Researcher: The target is a Mycobacterium protein containing a transposase IS204/IS1001/IS1096/IS1165 zinc-finger domain: MRNVRLWRALLGVDRRTVIEDIEFAEDGDGAELVVARVRSRSGMSGRCGRCQRKAPWYDRGEGPRRWRGLDLGTIRVFLEAEAPRVNCPAHGPTVVMVPWARHHAGHVCL

The starting design is a 64-residue minibinder: NDVRDAYRLGMRVARQARKLMRPGFRVVLPFFFLSKKGNKYFVEVPIDAKHRVVIIITKVPPHQ

Structure prediction before any mutation:
Amino acid sequence: MRNVRLWRALLGVDRRTVIEDIEFAEDGDGAELVVARVRSRSGMSGRCGRCQRKAPWYDRGEGPRRWRGLDLGTIRVFLEAEAPRVNCPAHGPTVVMVPWARHHAGHVCL
Amino acid sequence: NDVRDAYRLGMRVARQARKLMRPGFRVVLPFFFLSKKGNKYFVEVPIDAKHRVVIIITKVPPHQ
């Protein structure tokens, strides 16, 4: 996707985040939203969300998850990514770390 | 009308993106738009300070 730096700025993420897709739509209430499908850059992937150490893959988790980003004017922004679990030696099955949010957070924060 | 909706969305995106741009910068900001009818469009928003830009809207064919 050309000019991904501008999209990163609009979404409030940095180079640790790979943007795969940007899709605008309306939800069932007619509110406009954008969903940016993202993933962690390869060096950041497969880490325990609690301690950030690499751990073996455990399962797919509950499927894709969304994080609320900063609004784009009147358009709501979400980041969407797969949220698998790893088998952390210290914490057991744990949702992976993502670079755009703190563990258990429902919103984008760096 | 899907095309009109895509155009309006492109203009709103351009307004927000311009706030982050440096003067003299020219970029094309791409995204997909999924209409209420289920049609998918690729929207390209050329952003610069000078041109009144035609937002480029291309219908994406169904799954191939």
């Amino acid at each position: 996707m050309r000019n991904v730096r501008l999209w990163r700025a609009l979404l409030g993420v940095d180079r640790r985040t790979v943007i795969e897709d940007i899709e605008f739509a309306e939800d069932g209430d007619g509110a406009e939203l954008v969903v940016a499908r993202v993933r962690s850059r390869s060096g950041m992937s497969g880490r325990c969300g609690r301690c950030q150490r690499k751990a073996p893959w455990y399962d797919r988790g509950e499927g894709p998850r969304r994080w609320r980003g900063l609004d784009l004017g009147t358009i709501r922004v979400f980041l969407e990514a797969e949220a698998p679990r790893v088998n952390c030696p210290a914490h057991g099955p744990t949702v992976v770390m993502v670079p755009w949010a703190r563990h258990h957070a429902g919103h984008v924060c760096l | 009308n899907d095309v009109r909706d895509a155009y309006r969305l492109g203009m709103r995106v351009a307004r927000q993106a311009r706030k982050l741009m440096r003067p003299g910068f020219r970029v094309v900001l791409p995204f997909f738009f999924l209409s209420k009818k289920g049609n998918k469009y690729f929207v390209e928003v050329p952003i610069d300070a000078k041109h009144r830009v035609v937002i480029i809207i291309t219908k994406v064919p169904p799954h191939q």

Where do they meet?

Modeller: Every structure and outcome here is computed, and none comes from an experiment. The binder's first strand pairs with the target strand at Ile22 and Phe24, and also runs past target Asn3, Leu6 and Trp7. The binder's helix covers target Phe24, Leu10 and the loop from Leu72 to Ile75. Around this largely hydrophobic patch, target Glu23, Glu26 and Glu32 form salt bridges with binder Lys40, Lys36 and Arg12, respectively. Each step mutates the best binder so far, the template.

Researcher: What does p.Leu9Ile/p.Lys36Gln do?

Modeller: It scores about level with the template, which stays. In the helix, isoleucine rests on target Phe24 as leucine does. In the loop, glutamine trades the salt bridge with target Glu26 for a hydrogen bond, suggesting that this charge is dispensable. Binder Arg12 also loses its hydrogen bond to target Thr74.

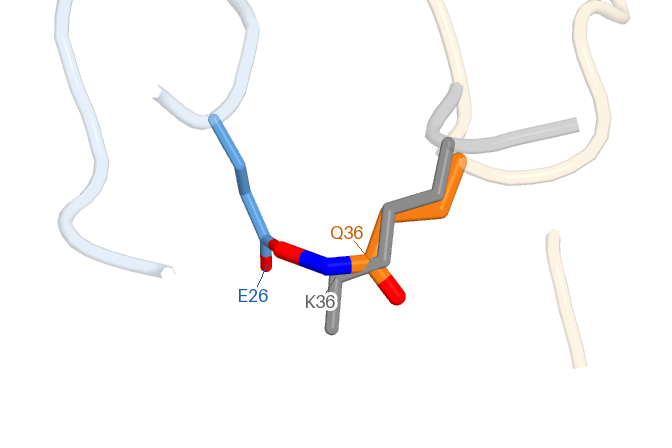
The p.Lys36Gln site by target Glu26, with the old side chain gray, the new one orange and target residues blue. Here and below, any dashes link polar atoms that lie close in one sampled model; only those that persist from model to model count as bonds in the text.

Researcher: And p.Val28Ser/p.Leu29Ala, in the first strand?

Modeller: That falls far below the template, with no reliable placement on the target. Binder Val28 normally bonds to target Asn3 through the backbone, while Leu29 covers target Leu6 and Trp7. Alanine probably leaves that surface exposed, and serine favors strands less than valine, but their effects cannot be separated.

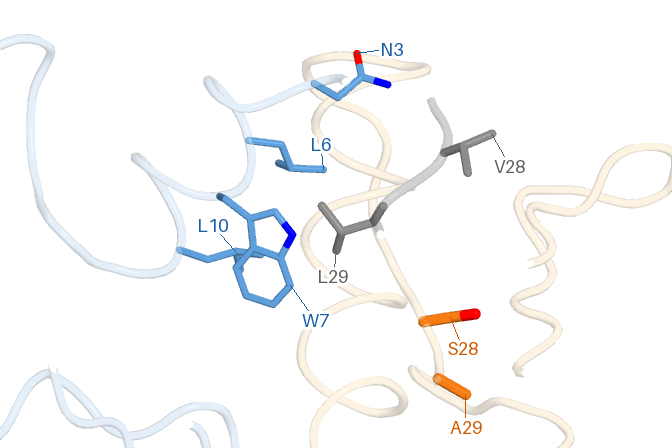
The p.Val28Ser/p.Leu29Ala sites with target Asn3, Leu6, Trp7 and Leu10.

Researcher: How does p.Ala17Leu/p.Phe32Val fare?

Modeller: It scores far below, and its binding mode is uncertain. In the template, helix residue Ala17 only grazes target Leu6 and Leu10. Binder Phe32 lies over target Asp21 and Glu23 while its backbone pairs with Ile22 and Phe24. Either crowding by leucine or lost aromatic surface could be responsible.

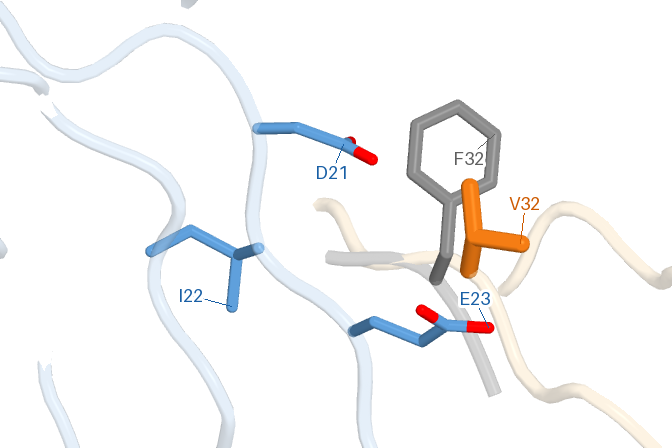
The p.Phe32Val site beside target Asp21, Ile22 and Glu23.

Researcher: What about p.Ala17Lys/p.Phe33Ala?

Modeller: This step lands far below the template, without a dependable complex. Alanine removes the strand's ring at 33 from target Phe24, and lysine brings a long, charged side chain near the target's leucines. Both plausibly disturb hydrophobic packing.

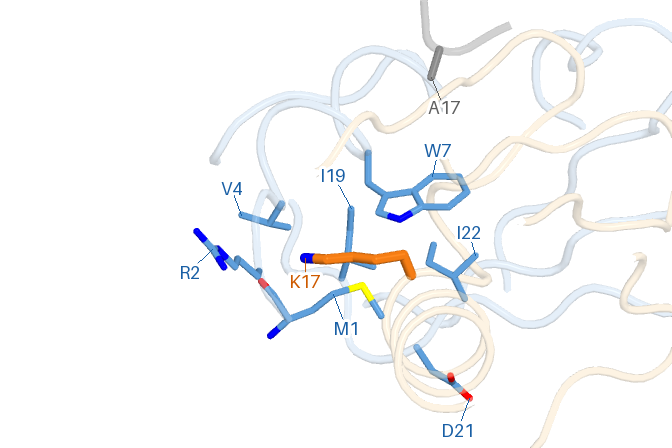
The p.Ala17Lys site, with target residues including Trp7, Asp21 and Ile22.

Researcher: And p.Arg12Lys/p.Phe33Tyr?

Modeller: The pair scores far below, and the prediction settles on no clear arrangement. The template's Arg12 reaches target Glu32, Thr74 and Ile75, and its Phe33 meets target Phe24. Both charge and ring are retained, so those contacts offer no clear explanation.

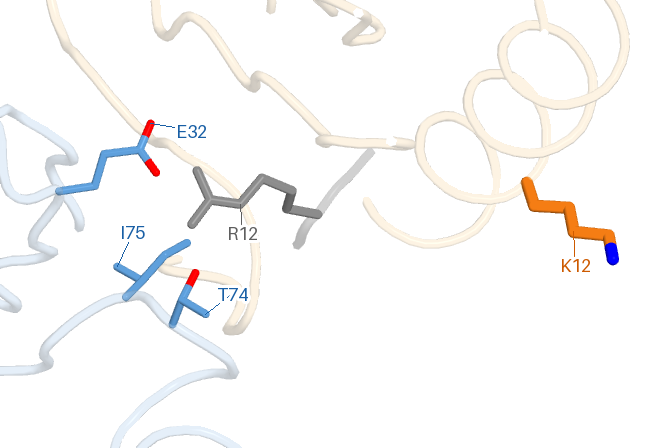
The p.Arg12Lys site near target Glu32, Thr74 and Ile75.

Researcher: What happens with p.Val28Trp alone?

Modeller: It drops far below the template and cannot be placed with confidence. Valine's hydrogen bond to target Asn3 uses the backbone, yet the side chain evidently matters. A small, beta-branched residue may hold the strand in shape where a bulky indole fits poorly.

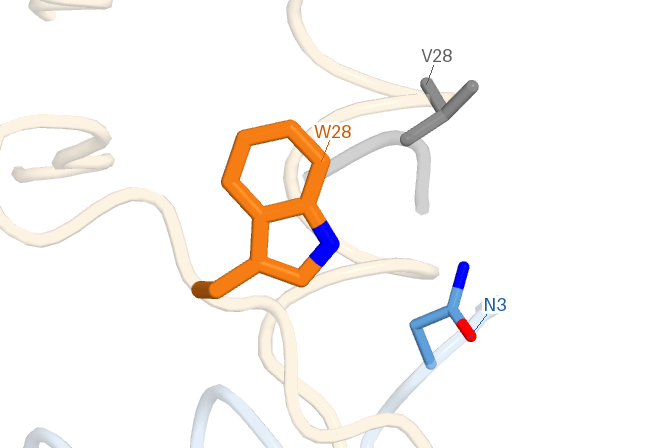
The p.Val28Trp site next to target Asn3.

Researcher: How about p.Val27Ile/p.Leu29Phe on either side?

Modeller: That scores far below too, leaving the new contacts uncertain. Binder Val27 sits against target Asn3, and binder Leu29 against target Leu6 and Trp7. Both mutations add hydrophobic bulk, so this end of the strand may have little spare room.

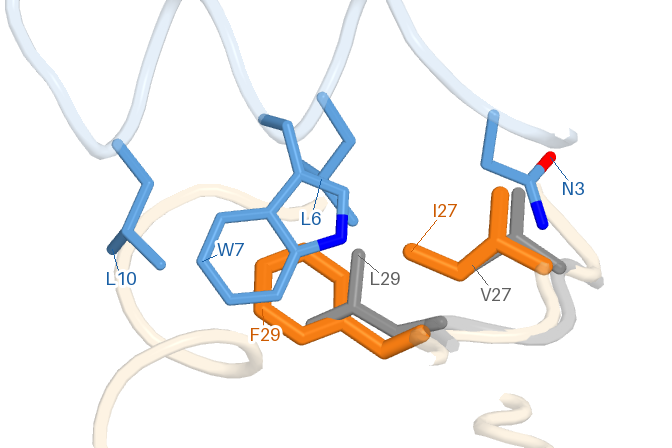
The p.Val27Ile/p.Leu29Phe sites with target Asn3, Leu6, Trp7 and Leu10.

Researcher: In the helix, what does p.Arg12Lys/p.Val13Ile give?

Modeller: Roughly a tie, so the template stands. Lysine keeps the salt bridge to target Glu32 but lacks arginine's contacts with Thr74 and Ile75. Isoleucine touches target Trp7 as well as Phe24. The gain and losses may offset each other.

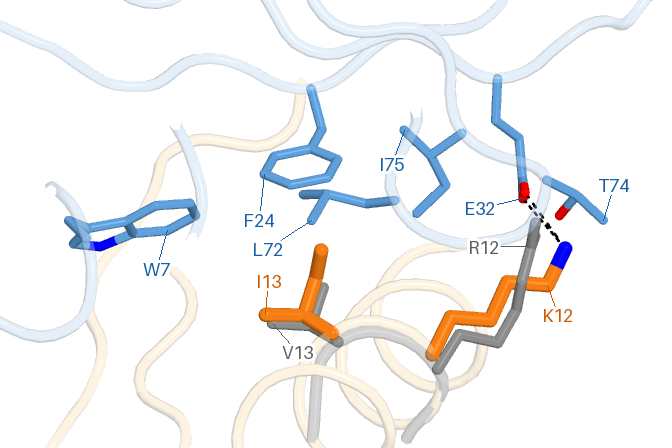
The p.Arg12Lys/p.Val13Ile sites among target Trp7, Phe24, Glu32, Thr74 and Ile75.

Researcher: And p.Arg12Gln?

Modeller: It scores on a par with the template and is not kept. Glutamine stays against target Ile75 but gives up the bonds to Glu32 and Thr74. Binder Arg8 takes over the bridge to target Glu32, which may explain why losing the charge costs so little.

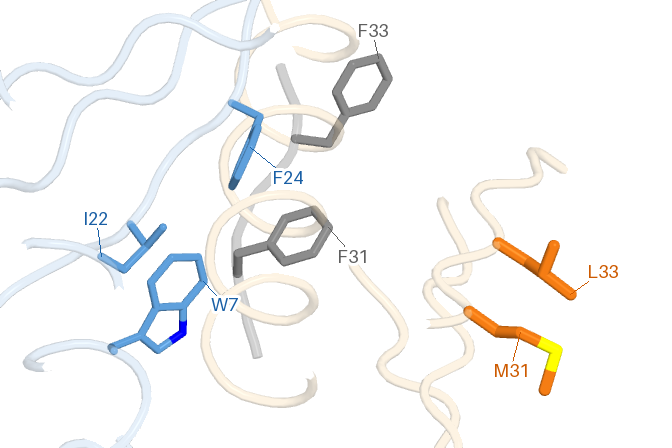
The p.Arg12Gln site with target Glu32, Thr74 and Ile75.

Researcher: What comes of p.Leu9Ile/p.Arg12Lys?

Modeller: It scores far above and becomes the template. Binder Ile9 stays on target Phe24, and Lys12 holds target Glu32, Thr74 and Ile75. Binder Arg8 now bridges both target Glu26 and Glu32, although binder Asp5 nears the like-charged Glu26 and binder Phe32 leaves target Asp21. Better charge pairing overall may explain the rise. Neither mutation brings a gain with its earlier partners, so the combination seems to matter.

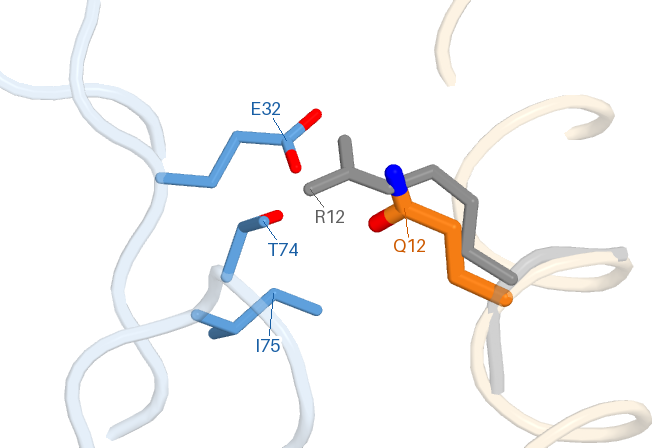
The p.Leu9Ile/p.Arg12Lys sites with target Phe24, Glu32, Thr74 and Ile75.

Researcher: Hold on, does that follow the order of the steps?

Modeller: It skips one, p.Phe31Met/p.Phe33Leu, which belongs just before p.Arg12Gln and scores far below the starting design, with no trustworthy complex. Binder Phe31 sits among target Trp7, Ile22 and Phe24, and binder Phe33 also meets Phe24. Nonaromatic replacements probably fill this cluster less well.

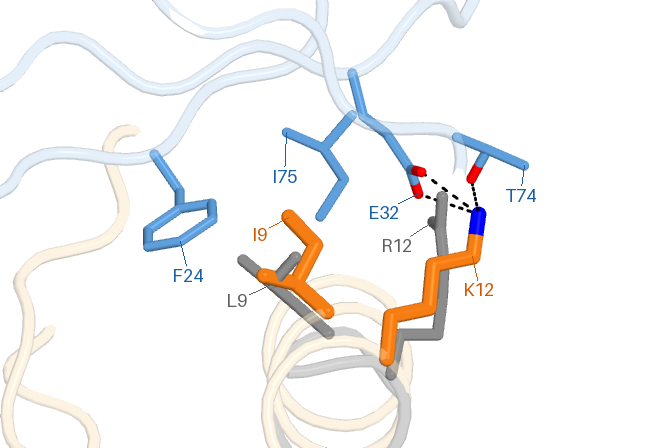
The p.Leu9Ile/p.Arg12Lys sites beside target Phe24 and Glu32.

Researcher: On the Ile9 and Lys12 template, what does p.Phe33Leu/p.Leu34Val do?

Modeller: It comes in far below. Leucine at 33 still touches target Phe24 but no longer reaches Ala25. Valine keeps the contact with target Glu23 and the backbone bond to Phe24. The lost ring is a plausible cause, though this step does not isolate it.

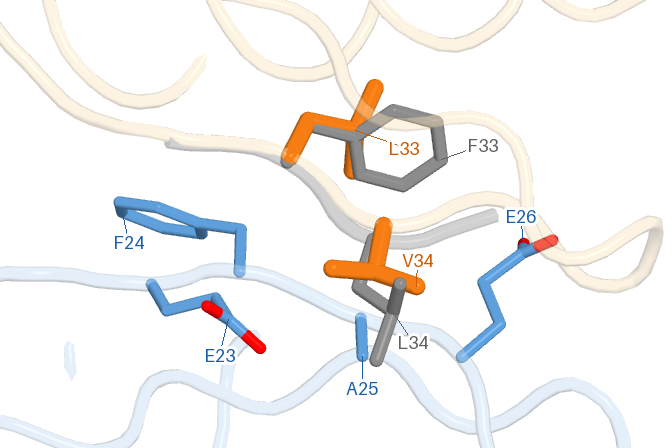
The p.Phe33Leu/p.Leu34Val sites along target Glu23 to Glu26.

Researcher: And p.Gln16Lys/p.Lys36His?

Modeller: This variant scores far below, with its position unresolved. The template's Gln16 lies against target Leu72 and Gly73, and its Lys36 against target Glu26. A charge may suit that uncharged loop surface poorly, or histidine may be a poorer partner for glutamate.

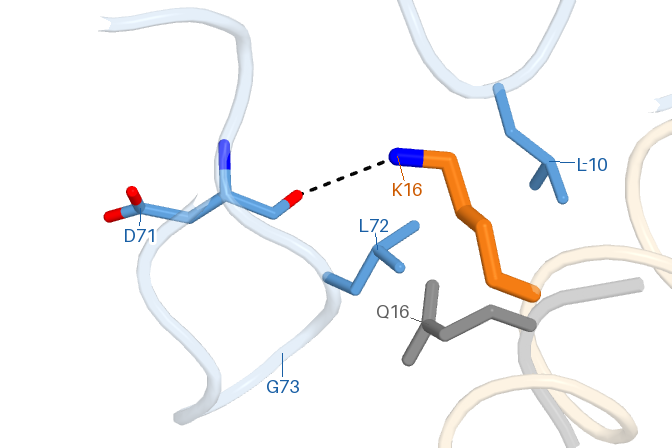
The p.Gln16Lys site near target Leu10, Asp71, Leu72 and Gly73.

Researcher: What about p.Ala17Leu/p.Phe31Leu?

Modeller: It ends up far below the template. Binder position 17 exchanges target Leu10 for Trp7 and Leu72, while Leu31 keeps the ring's partners, target Trp7, Ile22 and Phe24. Despite some new contacts elsewhere, binder Lys12 loses target Thr74 and Ile75, and binder Gln16 loses target Gly73. Extra bulk at 17 may shift the helix, and leucine may fill the space at 31 less fully.

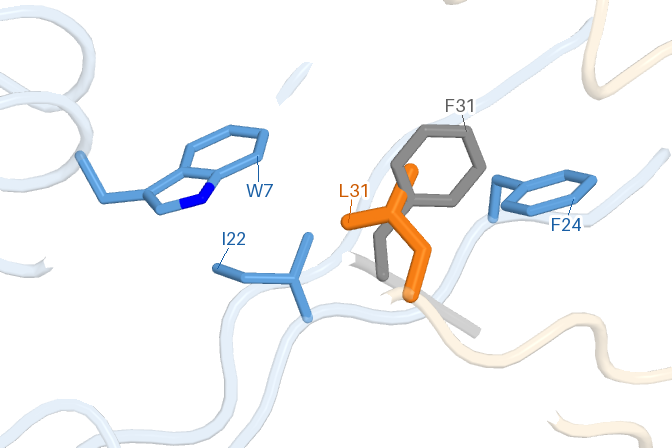
The p.Phe31Leu site among target Trp7, Ile22 and Phe24.

Researcher: How does p.Val27Ser/p.Lys36His compare?

Modeller: It scores far below and yields no credible docking. Serine shrinks the nonpolar surface against target Asn3, and histidine replaces the lysine alongside target Glu26. Both variants with His36 fare badly, but neither tests it alone.

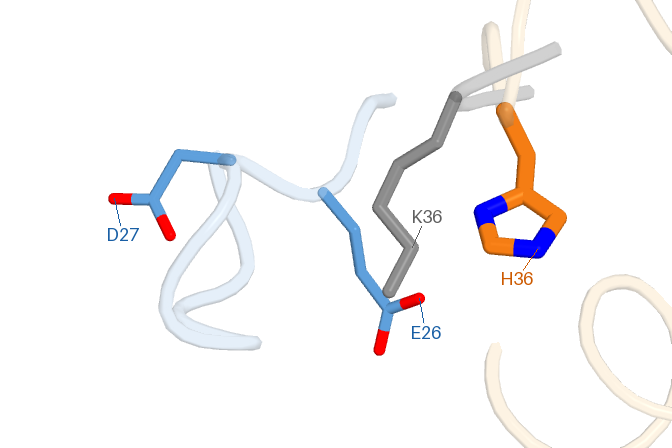
The p.Lys36His site by target Glu26 and Asp27.

Researcher: And p.Phe33Tyr by itself?

Modeller: It scores above the template and is carried forward. The ring still covers target Phe24 and Ala25, and gains a hydrogen bond to Glu26, presumably through its hydroxyl. Tyrosine seems to suit this border between hydrophobic and acidic surface. The earlier, low-scoring variant with Lys12 and Tyr33 differs only in having Leu9, so the benefit appears to depend on context.

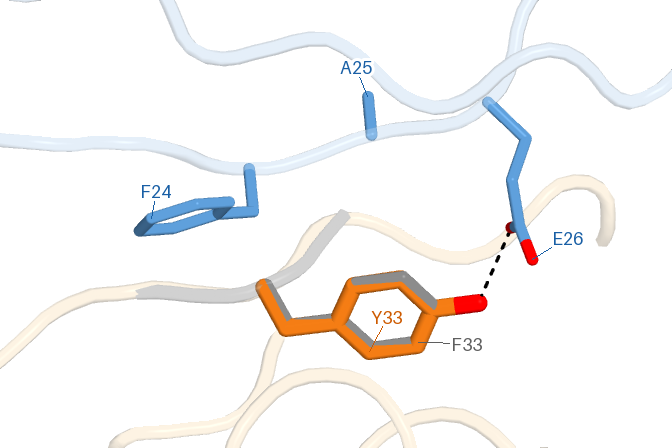
The p.Phe33Tyr site with target Phe24, Ala25 and Glu26.

Researcher: What does p.Phe25Glu/p.Arg26Asp do, in the loop before the strand?

Modeller: It scores above and becomes the template. Neither original residue touches the target consistently. Now binder Glu25 forms a salt bridge with target Arg5, while Asp26 just brushes target Asn3. Nearby packing shifts, and binder Arg22 approaches the like-charged Arg5. An acidic loop probably complements this basic spot, though the two mutations are only tested together.

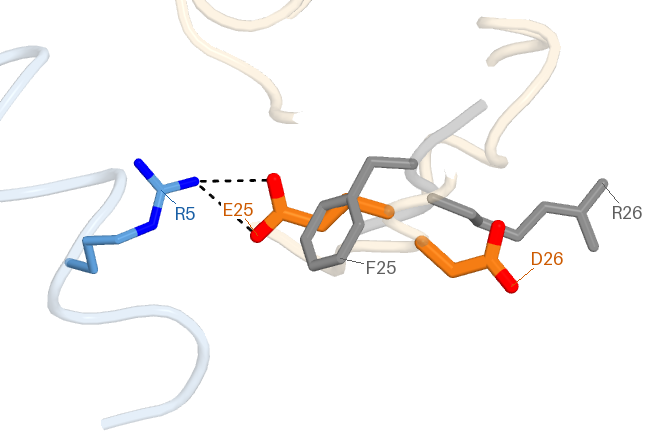
The p.Phe25Glu/p.Arg26Asp sites near target Arg5.

Researcher: Which design is best overall?

Modeller: The one carrying p.Leu9Ile/p.Arg12Lys/p.Phe25Glu/p.Arg26Asp/p.Phe33Tyr, which scores far above the start and has a confidently predicted interface: NDVRDAYRIGMKVARQARKLMRPGEDVVLPFFYLSKKGNKYFVEVPIDAKHRVVIIITKVPPHQ

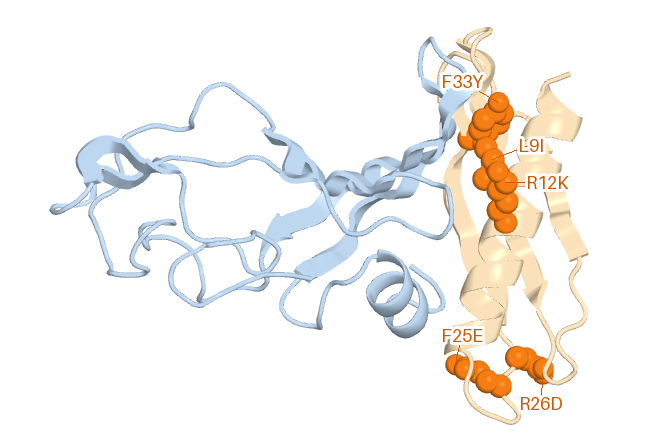
The whole final complex, target pale blue and binder pale orange, with side chains that differ from the start as orange spheres.

Researcher: What does this target want from a binder?

Modeller: The predictions favor a strand whose backbone at 32 and 34 pairs with target Ile22 and Phe24. They favor aromatic side chains at binder positions 31 to 33, and modest aliphatic ones at 27 to 29. On the helix, they prefer Ile9 together with Lys12, with Arg8 facing the target's glutamates. In that setting, binder Tyr33 reaches target Glu26, and an acidic loop at 25 and 26 suits target Arg5.

They disfavor tryptophan at 28. On the evidence of paired mutations only, they also argue against removing the strand's rings, resizing Leu29, enlarging Ala17, or placing lysine at 16 or histidine at 36.